Let me start with a phenylalanine. It sits in a surface loop of our target, next to a glycine, an oily ring on a protein face that is otherwise rich in lysine. The target is a HicA family toxin from bacteria, the toxin half of a type II toxin-antitoxin system. The binder is a nanobody, and we followed it through a series of trials, each built on the best design so far, which I'll call the parent sequence. All the structures here, and every effect on binding I quote, came out of a prediction model; nothing was measured at the bench.

Target sequence: MTRLPSPTGEEIIKALSKIGFQPVSQRGSHVKLRHVDGRTTIVPIHKGESIGKGLTAKILRDVDISKEEFLLLLSQ
Starting binder sequence: QVQLQESGGGSVQAGGSLTLSCAASGYTDRLTAMGWFRQAPGKENEGVAAISLILDRPTYADSVKGRFTISRDNAKDTVYLRMNSLKPEDTAIYYCASWYVDTLTSTWYVYWGQGTQVTVSS

Here is the predicted structure of the unmutated complex.
């Protein structure tokens, strides 16, 4: 059984950057990411703090990738 | 630091083809992706195509799918954008960009070229 991970914001941004999401701006702790195909999301960064499961699921919906693909990106 | 230099821009008639290139130099080992963005007069900067340097996987804006192809050479320091079936609405300055994220320092870096003009006349 595969659980949804609890990554930090930095880990999410790194994972998404591997599939072409570009960081474009930051307002306070929130980093906006943009993909060339028009997908966007906002990821908060707080050093050492994990992103909650609800927000992680929202980010995955914003970027339209499966939990399985996301887990692979985190491990790479 | 990373420097990006575009080349290959120019003028063509609608239906024509051009190939852009972007050479990266400097500290390129940590880059995770490279891509192309464009800006037409009076419009916002928009994405065109990107390729993951980690996964070797291209992605495209809907407006260019099937007409444009992004690729890179085996040395991985140069990417190409082959543009076929060009339309007047493809007229823009095309910018190469590259980026990476450093999780140890919680920072991110984006590098831009100076841009190359593409003009498509009807």
């Amino acid at each position: 059984m595969t659980r949804l991970p609890s990554p930090t914001g930095e880990e999410i941004i790194k994972a998404l950057s591997k599939i072409g999401f570009q960081p474009v701006s930051q307002r306070g702790s929130h980093v906006k990411l943009r993909h060339v195909d028009g997908r966007t999301t906002i990821v908060p960064i707080h050093k050492g703090e994990s992103i909650g499961k609800g927000l992680t699921a929202k980010i995955l919906r914003d970027v339209d990738i499966s939990k399985e693909e996301f887990l692979l990106l985190l491990s790479q | 630091q990373v420097q990006l230099q575009e080349s290959g821009g120019g003028s063509v008639q609608a239906g024509g083809s051009l190939t852009l290139s972007c050479a990266a130099s400097g500290y390129t080992d940590r880059l995770t992706a490279m891509g192309w963005f464009r800006q037409a007069p009076g419009k916002e900067n928009e994405g065109v195509a990107a390729i993951s340097l980690i996964l070797d996987r291209p992605t495209y804006a809907d407006s260019v799918k099937g007409r444009f192809t992004i690729s890179r050479d085996n040395a991985k320091d140069t990417v190409y954008l082959r543009m076929n079936s060009l339309k007047p609405e493809d007229t823009a300055i095309y910018y190469c960009a590259s980026w990476y994220v450093d999780t140890l320092t919680s920072t991110w870096y984006v590098y831009w070229g100076q841009g190359t003009q593409v003009t498509v006349s009807s």

Numbering simply runs along each chain as shown, so it won't match the usual antibody schemes. That phenylalanine is the target's F21. In the starting model, the binder's W99, in the third binding loop (CDR3), covered it and hydrogen-bonded to its backbone. Nearby in CDR3, W108 lay against the target's P23, S25 and V31, V101 against I13 and K14, and S106 met E10. From the second loop, CDR2, S52 hydrogen-bonded to the backbone of K18, and R57 paired with E69.

The first trial combined three CDR3 replacements: S to G at position 106, W to F at position 108 and V to T at position 110. Once they were adopted, the binder was predicted to bind the target more loosely. S106 had hydrogen-bonded to E10, and G106 hardly met it. W108 had also bonded to Q26; F108 kept P23 and V31 but lost that bond. T110 gave up most of V110's contact with Q22 and P23. Glycine has no side chain and phenylalanine can't hydrogen-bond through its ring, which may explain the loss, though the three shares can't be separated.

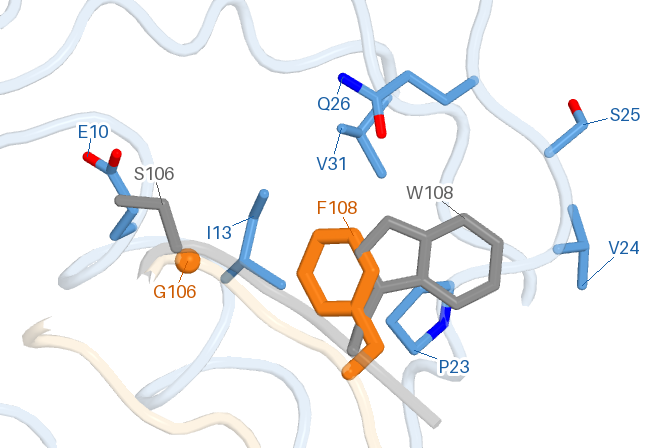
W to F at position 108 and S to G at position 106, old side chains gray and new ones orange, with target residues including E10, P23, Q26 and V31 in blue. Dashes in these pictures mark polar contacts in a single prediction; the text goes by what most predictions agree on, which may be fewer bonds.

Next came a single CDR2 replacement, S to Y at position 52. In this variant, the modelled interaction with the target was severely weakened. S52's side chain had held the backbone of K18. With tyrosine there, the model no longer settled on a way of docking, so there are no new contacts to read. Tyrosine is far bulkier than serine, and probably didn't fit.

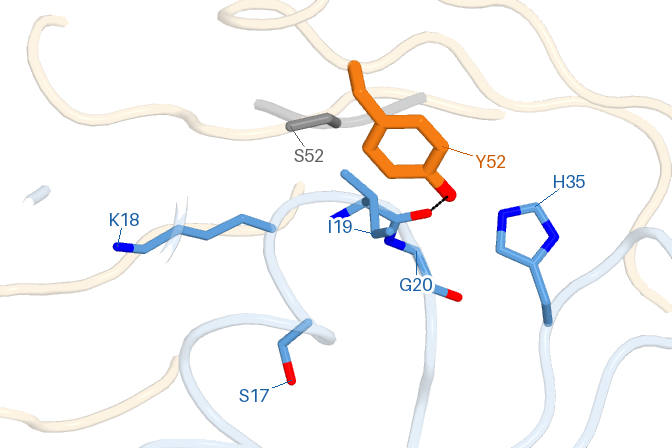
S to Y at position 52, near the target's S17, K18, I19, G20 and H35.

The third trial put together A to R at position 33, S to R at position 52 and T to F at position 105. Affinity of the binder for the target following these replacements, with the parent sequence as reference, was predicted to fall sharply. A33, in the first loop, CDR1, had only brushed S17 and G20, T105 had touched nothing steadily, and S52 had its bond to K18. No reliable docking emerged. Two added positive charges close to K18 may have been unwelcome, but the trial can't say which replacement did the harm.

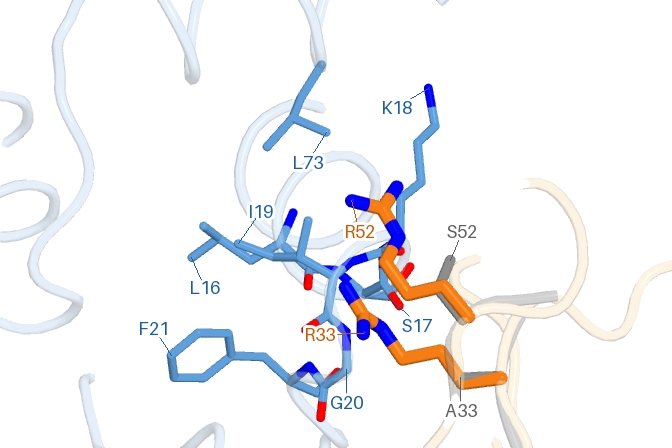
A to R at position 33 and S to R at position 52, laid onto the earlier design's pose, near the target's S17, K18, I19 and G20.

Then three CDR2 positions changed at once: L to I at position 55, R to G at position 57 and T to L at position 59. Together they were expected to weaken binding badly. L55 had made light contact around I19 and L73, R57 had formed a salt bridge with E69, and T59 had hydrogen-bonded to H35. The variant's pose was too uncertain to show what replaced them. Glycine can't carry arginine's charge, so losing the E69 pairing is a plausible part of the cost.

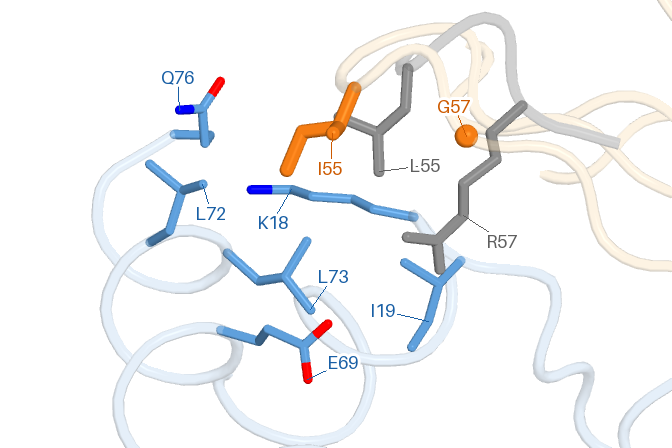
L to I at position 55 and R to G at position 57, near the target's I19, E69, L73 and Q76.

Here's what L to F at position 55, on its own, did to this binder: it raised the predicted affinity. L55 had only grazed K18, I19, L73 and Q76. F55 lay firmly against I19, L73 and Q76, presumably because its larger, flat ring covered more of that greasy patch. F55 joined the parent sequence.

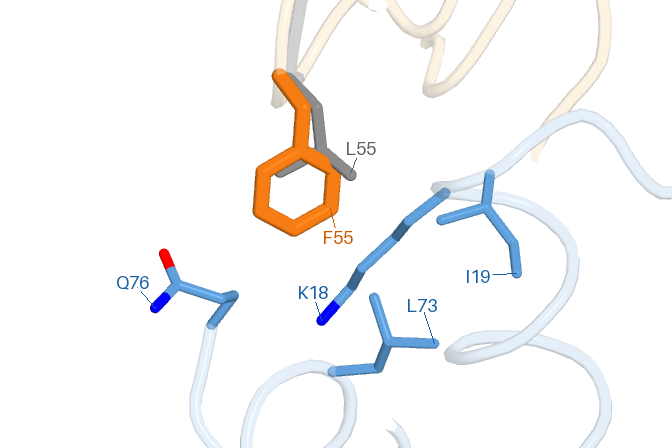
L to F at position 55, near the target's K18, I19, L73 and Q76.

Still in CDR3, the next trial was L to K at position 104. Once it was adopted, the binder was predicted to bind the target about as before. L104 had barely reached the target's K47, and K104 had no steady contact at all. With so little there to begin with, there was probably little to lose. The parent sequence kept its leucine.

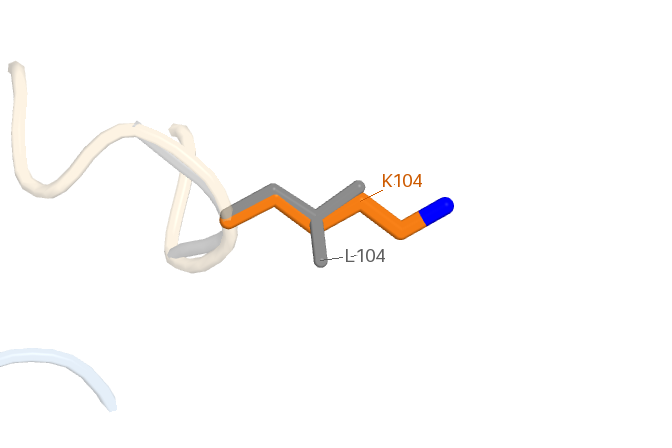
L to K at position 104, where no target residue is close enough to be drawn.

Back to CDR2, for S to I at position 52. In this variant, the modelled interaction with the target was severely weakened. The side-chain bond from S52 to the backbone of K18 was at stake, and isoleucine can't make one. It is also bulkier than serine. Either could be the reason; the docking was too unsettled to tell.

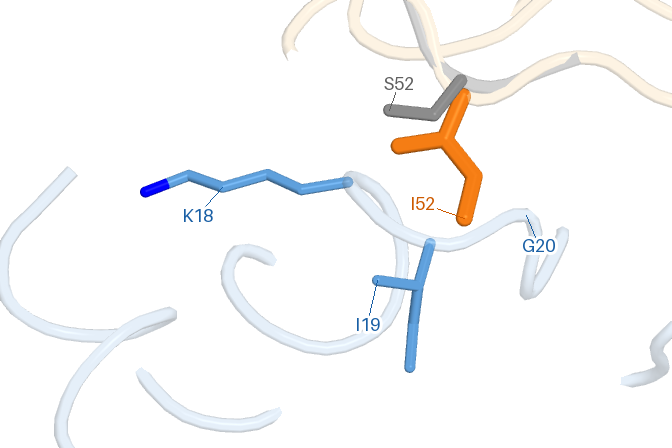
S to I at position 52, laid onto the earlier design's pose, near the target's K18, I19 and G20.

The following trial combined A to V at position 33, W to S at position 99 and S to R at position 106. Affinity of the binder for the target, with the parent sequence as reference, was predicted to drop steeply. V33 did gain contact with G20 and Q22, and R106 still lay against E10 while reaching K47. But S99 only skimmed Q22 and P23, where W99 had covered S17 through P23. Losing that broad ring is the likeliest cost, though three changes were made together.

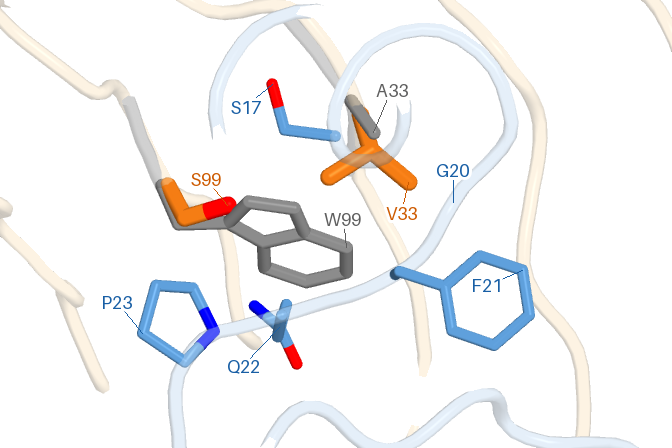
W to S at position 99 and A to V at position 33, near the target's S17, G20, F21, Q22 and P23.

V to I at position 101, a small CDR3 replacement, was expected to weaken binding. The contacts don't tell us why. V101 had rested on I13 and K14; I101 kept both and added P23. Perhaps the extra bulk strained something nearby, but that's a guess.

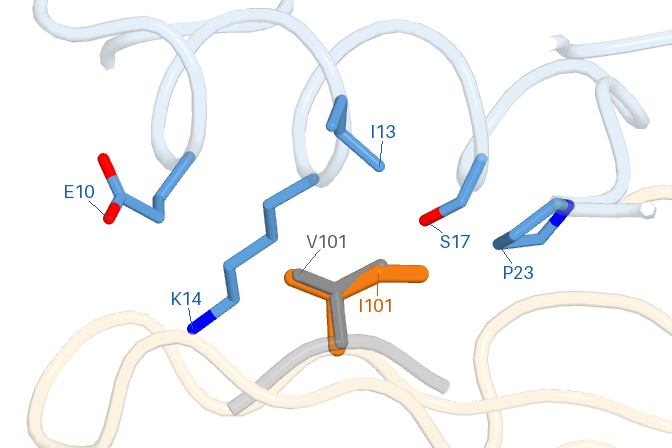
V to I at position 101, near the target's E10, I13, K14, S17 and P23.

Here's what S to T at position 52, I to V at position 54 and F to R at position 55 did to this binder together: they cut the predicted affinity heavily. S52 had bonded to K18's backbone, I54 had rested on K18, and F55 had covered I19, L73 and Q76. No dependable pose came back. A charged arginine in place of F55's ring seems a poor match for I19 and L73, but the blame remains shared.

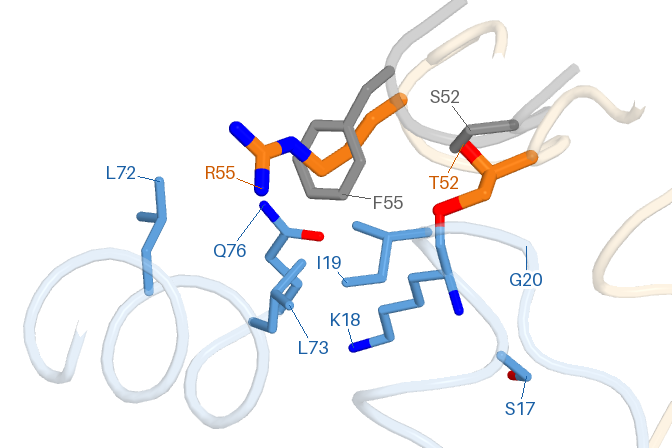
F to R at position 55 and S to T at position 52, near the target's K18, I19, L73 and Q76.

Position 55 again, now F to W alone. Once it was adopted, the binder was predicted to bind the target far more loosely. W55 still lay on L73 and Q76 and picked up L72, but it left I19. Over in CDR1, T32 lost its hydrogen bond to the backbone of S17. The wider double ring may simply have been too big for the spot.

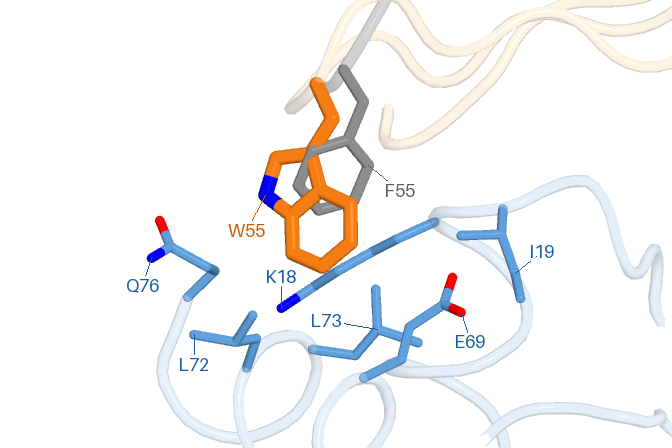
F to W at position 55, near the target's K18, I19, L72, L73 and Q76.

Now W to Y at position 99. In this variant, the modelled interaction with the target was severely weakened. W99 had covered S17, G20, F21, Q22 and P23, with its side chain bonded to F21's backbone. Tyrosine is aromatic and polar too, but its ring is smaller, and perhaps it couldn't span the same ground. The model reached no clear docking.

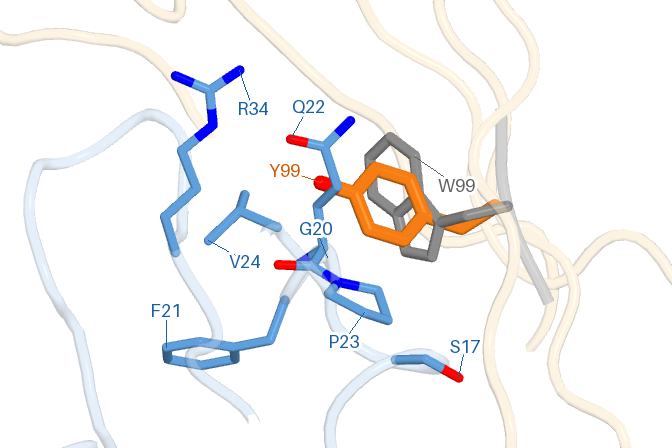
W to Y at position 99, laid onto the earlier design's pose, near the target's S17, G20, F21, Q22 and P23.

Another set of three: T to R at position 32, S to N at position 52 and T to I at position 59. Affinity of the binder for the target, with the parent sequence as reference, was predicted to fall sharply. T32 had hydrogen-bonded to S17 and lain on K18, S52 had held K18's backbone, and T59 had rested on H35. The new contacts couldn't be read with any confidence. Arginine beside K18 sets like charge against like, one possible reason among three changes.

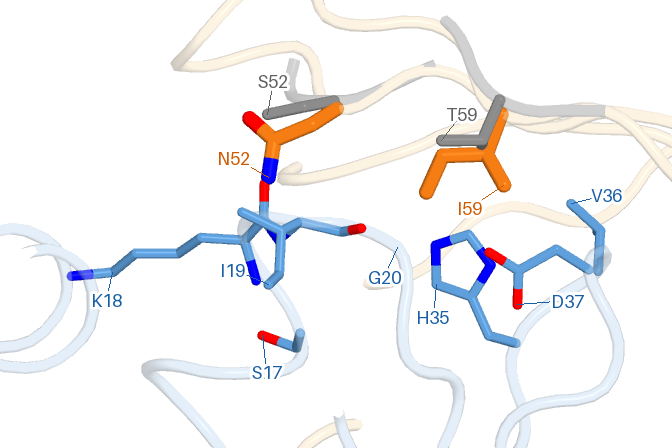
T to I at position 59 and S to N at position 52, laid onto the earlier design's pose, near the target's K18, I19, H35 and V36.

W to R at position 99, a single replacement, was expected to weaken binding severely. The covering of F21 and its neighbors was again what stood to be lost, and again no stable docking appeared. Arginine is long but has no broad aromatic face, which probably made it a poor stand-in.

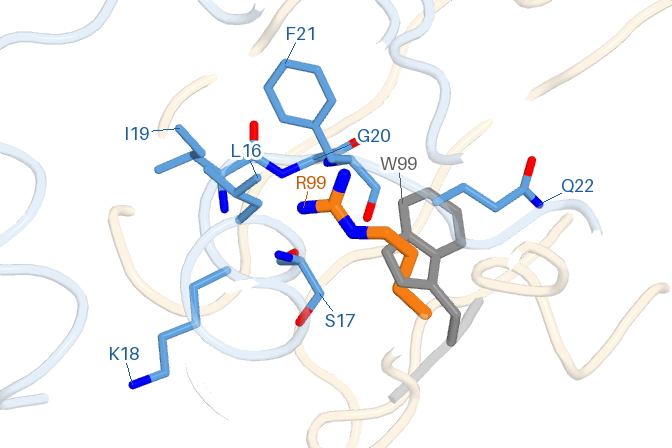
W to R at position 99, laid onto the earlier design's pose, near the target's S17, K18, G20, F21 and Q22.

Here's what T to D at position 32, I to V at position 54 and T to V at position 103 did to this binder: together they raised the predicted affinity. D32 kept a hydrogen bond to S17 and its contact with K18, and added a salt bridge with K14. V54 still rested on K18, and V103 lay on E10, E11 and K14. Negative charge suits a lysine-rich surface, so D32 is a reasonable candidate for the gain, but the trial doesn't isolate it. All three entered the parent sequence.

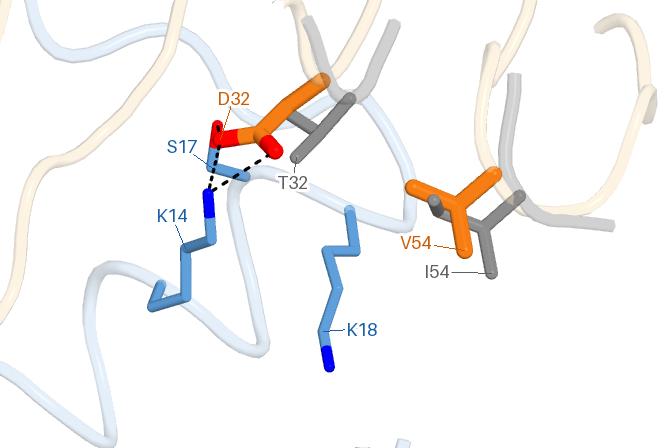
T to D at position 32 and I to V at position 54, near the target's K14, S17 and K18.

The next trial took D to N at position 32, S to W at position 52 and W to F at position 108. Once they were adopted, the binder was predicted to bind the target far more loosely. The K14 salt bridge, the bond to K18's backbone, and W108's packing on P23, V24, S25 and V31 were all exposed to change, and the model's docking fell apart. Asparagine is uncharged and tryptophan is much larger than serine; either could have hurt.

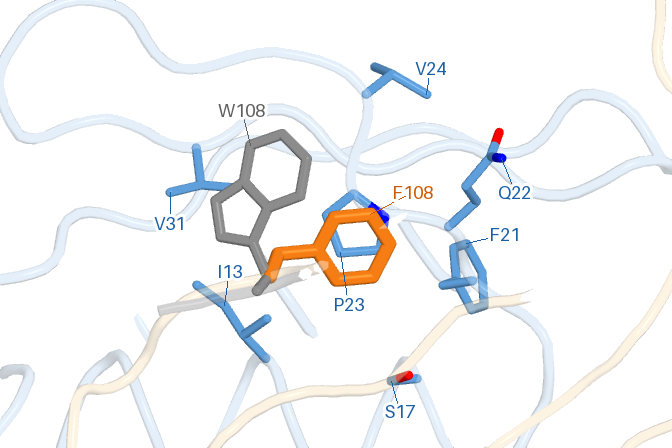
W to F at position 108, laid onto the earlier design's pose, near the target's I13, P23, V24 and V31.

Then, in CDR3, Y to W at position 100, V to Y at position 101 and V to T at position 110. In this variant, the modelled interaction with the target was preserved, near enough. Y101 reached E10 as well as I13 and K14, and its backbone still bonded to K14. W100 only grazed K14 and S17, T110 hardly touched Q22, and W99 lost packing on F21 and P23. Gains and losses may have cancelled out. None of the three was carried forward.

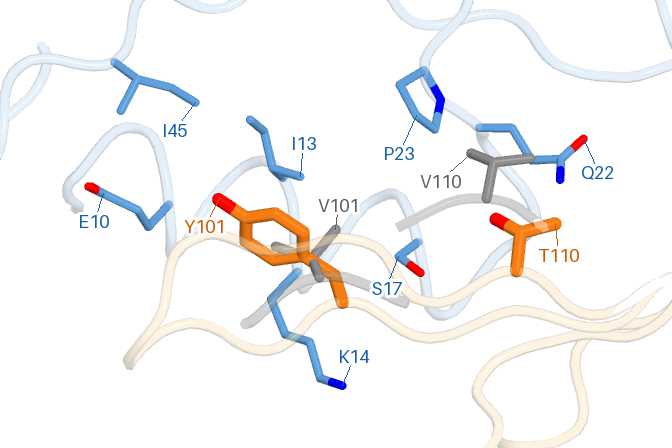
V to Y at position 101 and V to T at position 110, near the target's E10, I13, K14, Q22 and P23.

A close relative followed: V to Y at position 101 and V to T at position 110 again, now with T to R at position 105. Affinity of the binder for the target, with the parent sequence as reference, was predicted to increase. Y101 made the same contacts with E10, I13 and K14, S52 gained I19, and T59 gained V36 and D37. R105 touched nothing steadily. So the contacts don't explain why this set did better than the previous one: R105 may have helped indirectly, or W100 may have cost something. All three replacements joined the parent sequence.

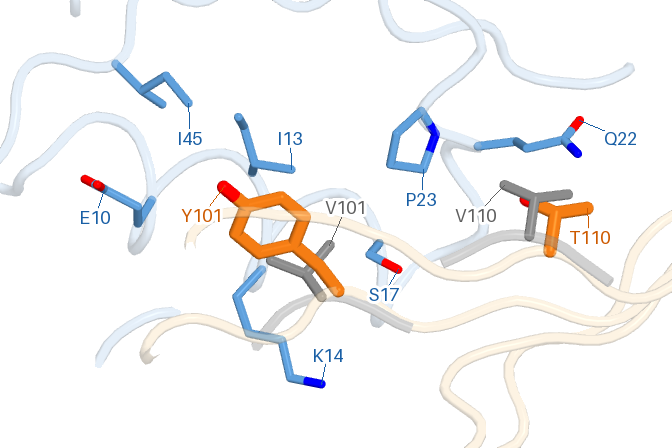
V to Y at position 101 and V to T at position 110, near the target's E10, I13, K14, Q22 and P23.

The next trial joined F to L at position 55, Y to R at position 100 and V to L at position 103. Together they were expected to weaken binding. L55 held I19 and L73 but let go of K18 and Q76. R100 brushed S17 only, and L103 added E11 to its contacts with E10 and K14. Leucine's smaller side chain covers less than phenylalanine's ring, a likely part of the loss, but not a proven one.

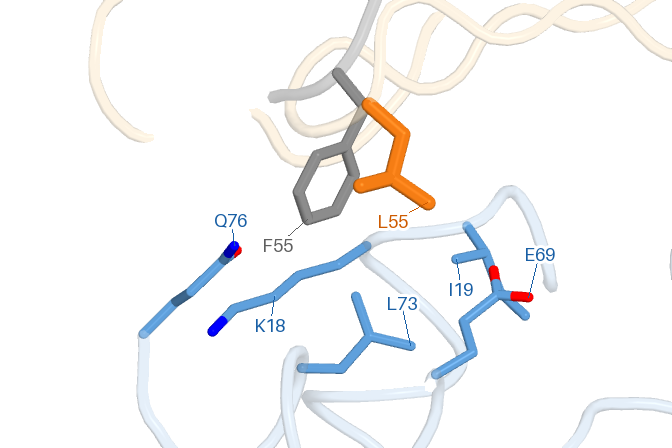
F to L at position 55, near the target's K18, I19, L73 and Q76.

That left the parent sequence from the trial before as the overall best. It carried D32, V54, F55, Y101, V103, R105 and T110, and was predicted to bind far better than the starting design.

Final binder sequence: QVQLQESGGGSVQAGGSLTLSCAASGYTDRLDAMGWFRQAPGKENEGVAAISLVFDRPTYADSVKGRFTISRDNAKDTVYLRMNSLKPEDTAIYYCASWYYDVLRSTWYTYWGQGTQVTVSS

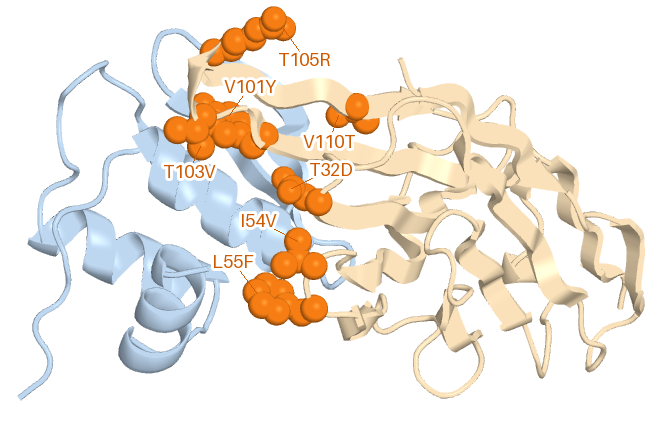
The whole final complex, target pale blue and binder pale orange, with the side chains that differ from the start as orange spheres.

So what does this target want from a binder? The predictions favor a broad aromatic anchor over the F21 loop: tryptophan at position 99, where tyrosine and arginine each failed badly alone. They favor a small serine at position 52, bonded to K18's backbone. Tyrosine and isoleucine there were costly by themselves, and every other replacement sat in a losing set. Position 55 wants a ring of the right size against I19 and L73: phenylalanine beat leucine, and tryptophan overshot.

Other lessons carry more doubt, because the edits came in company. Aspartate at position 32 suits K14 and K18, while arginine and asparagine there appeared only in losing sets. Tyrosine at position 101 reached E10, I13 and K14 in one improved set and one neutral one; isoleucine alone did worse. Tryptophan at position 108, against P23 and V31, looks worth keeping, as does arginine at position 57 facing E69. What to avoid, on these predictions, is bulk at position 52, a lost or shrunken ring at position 99, and, more tentatively, extra positive charge beside K14 and K18.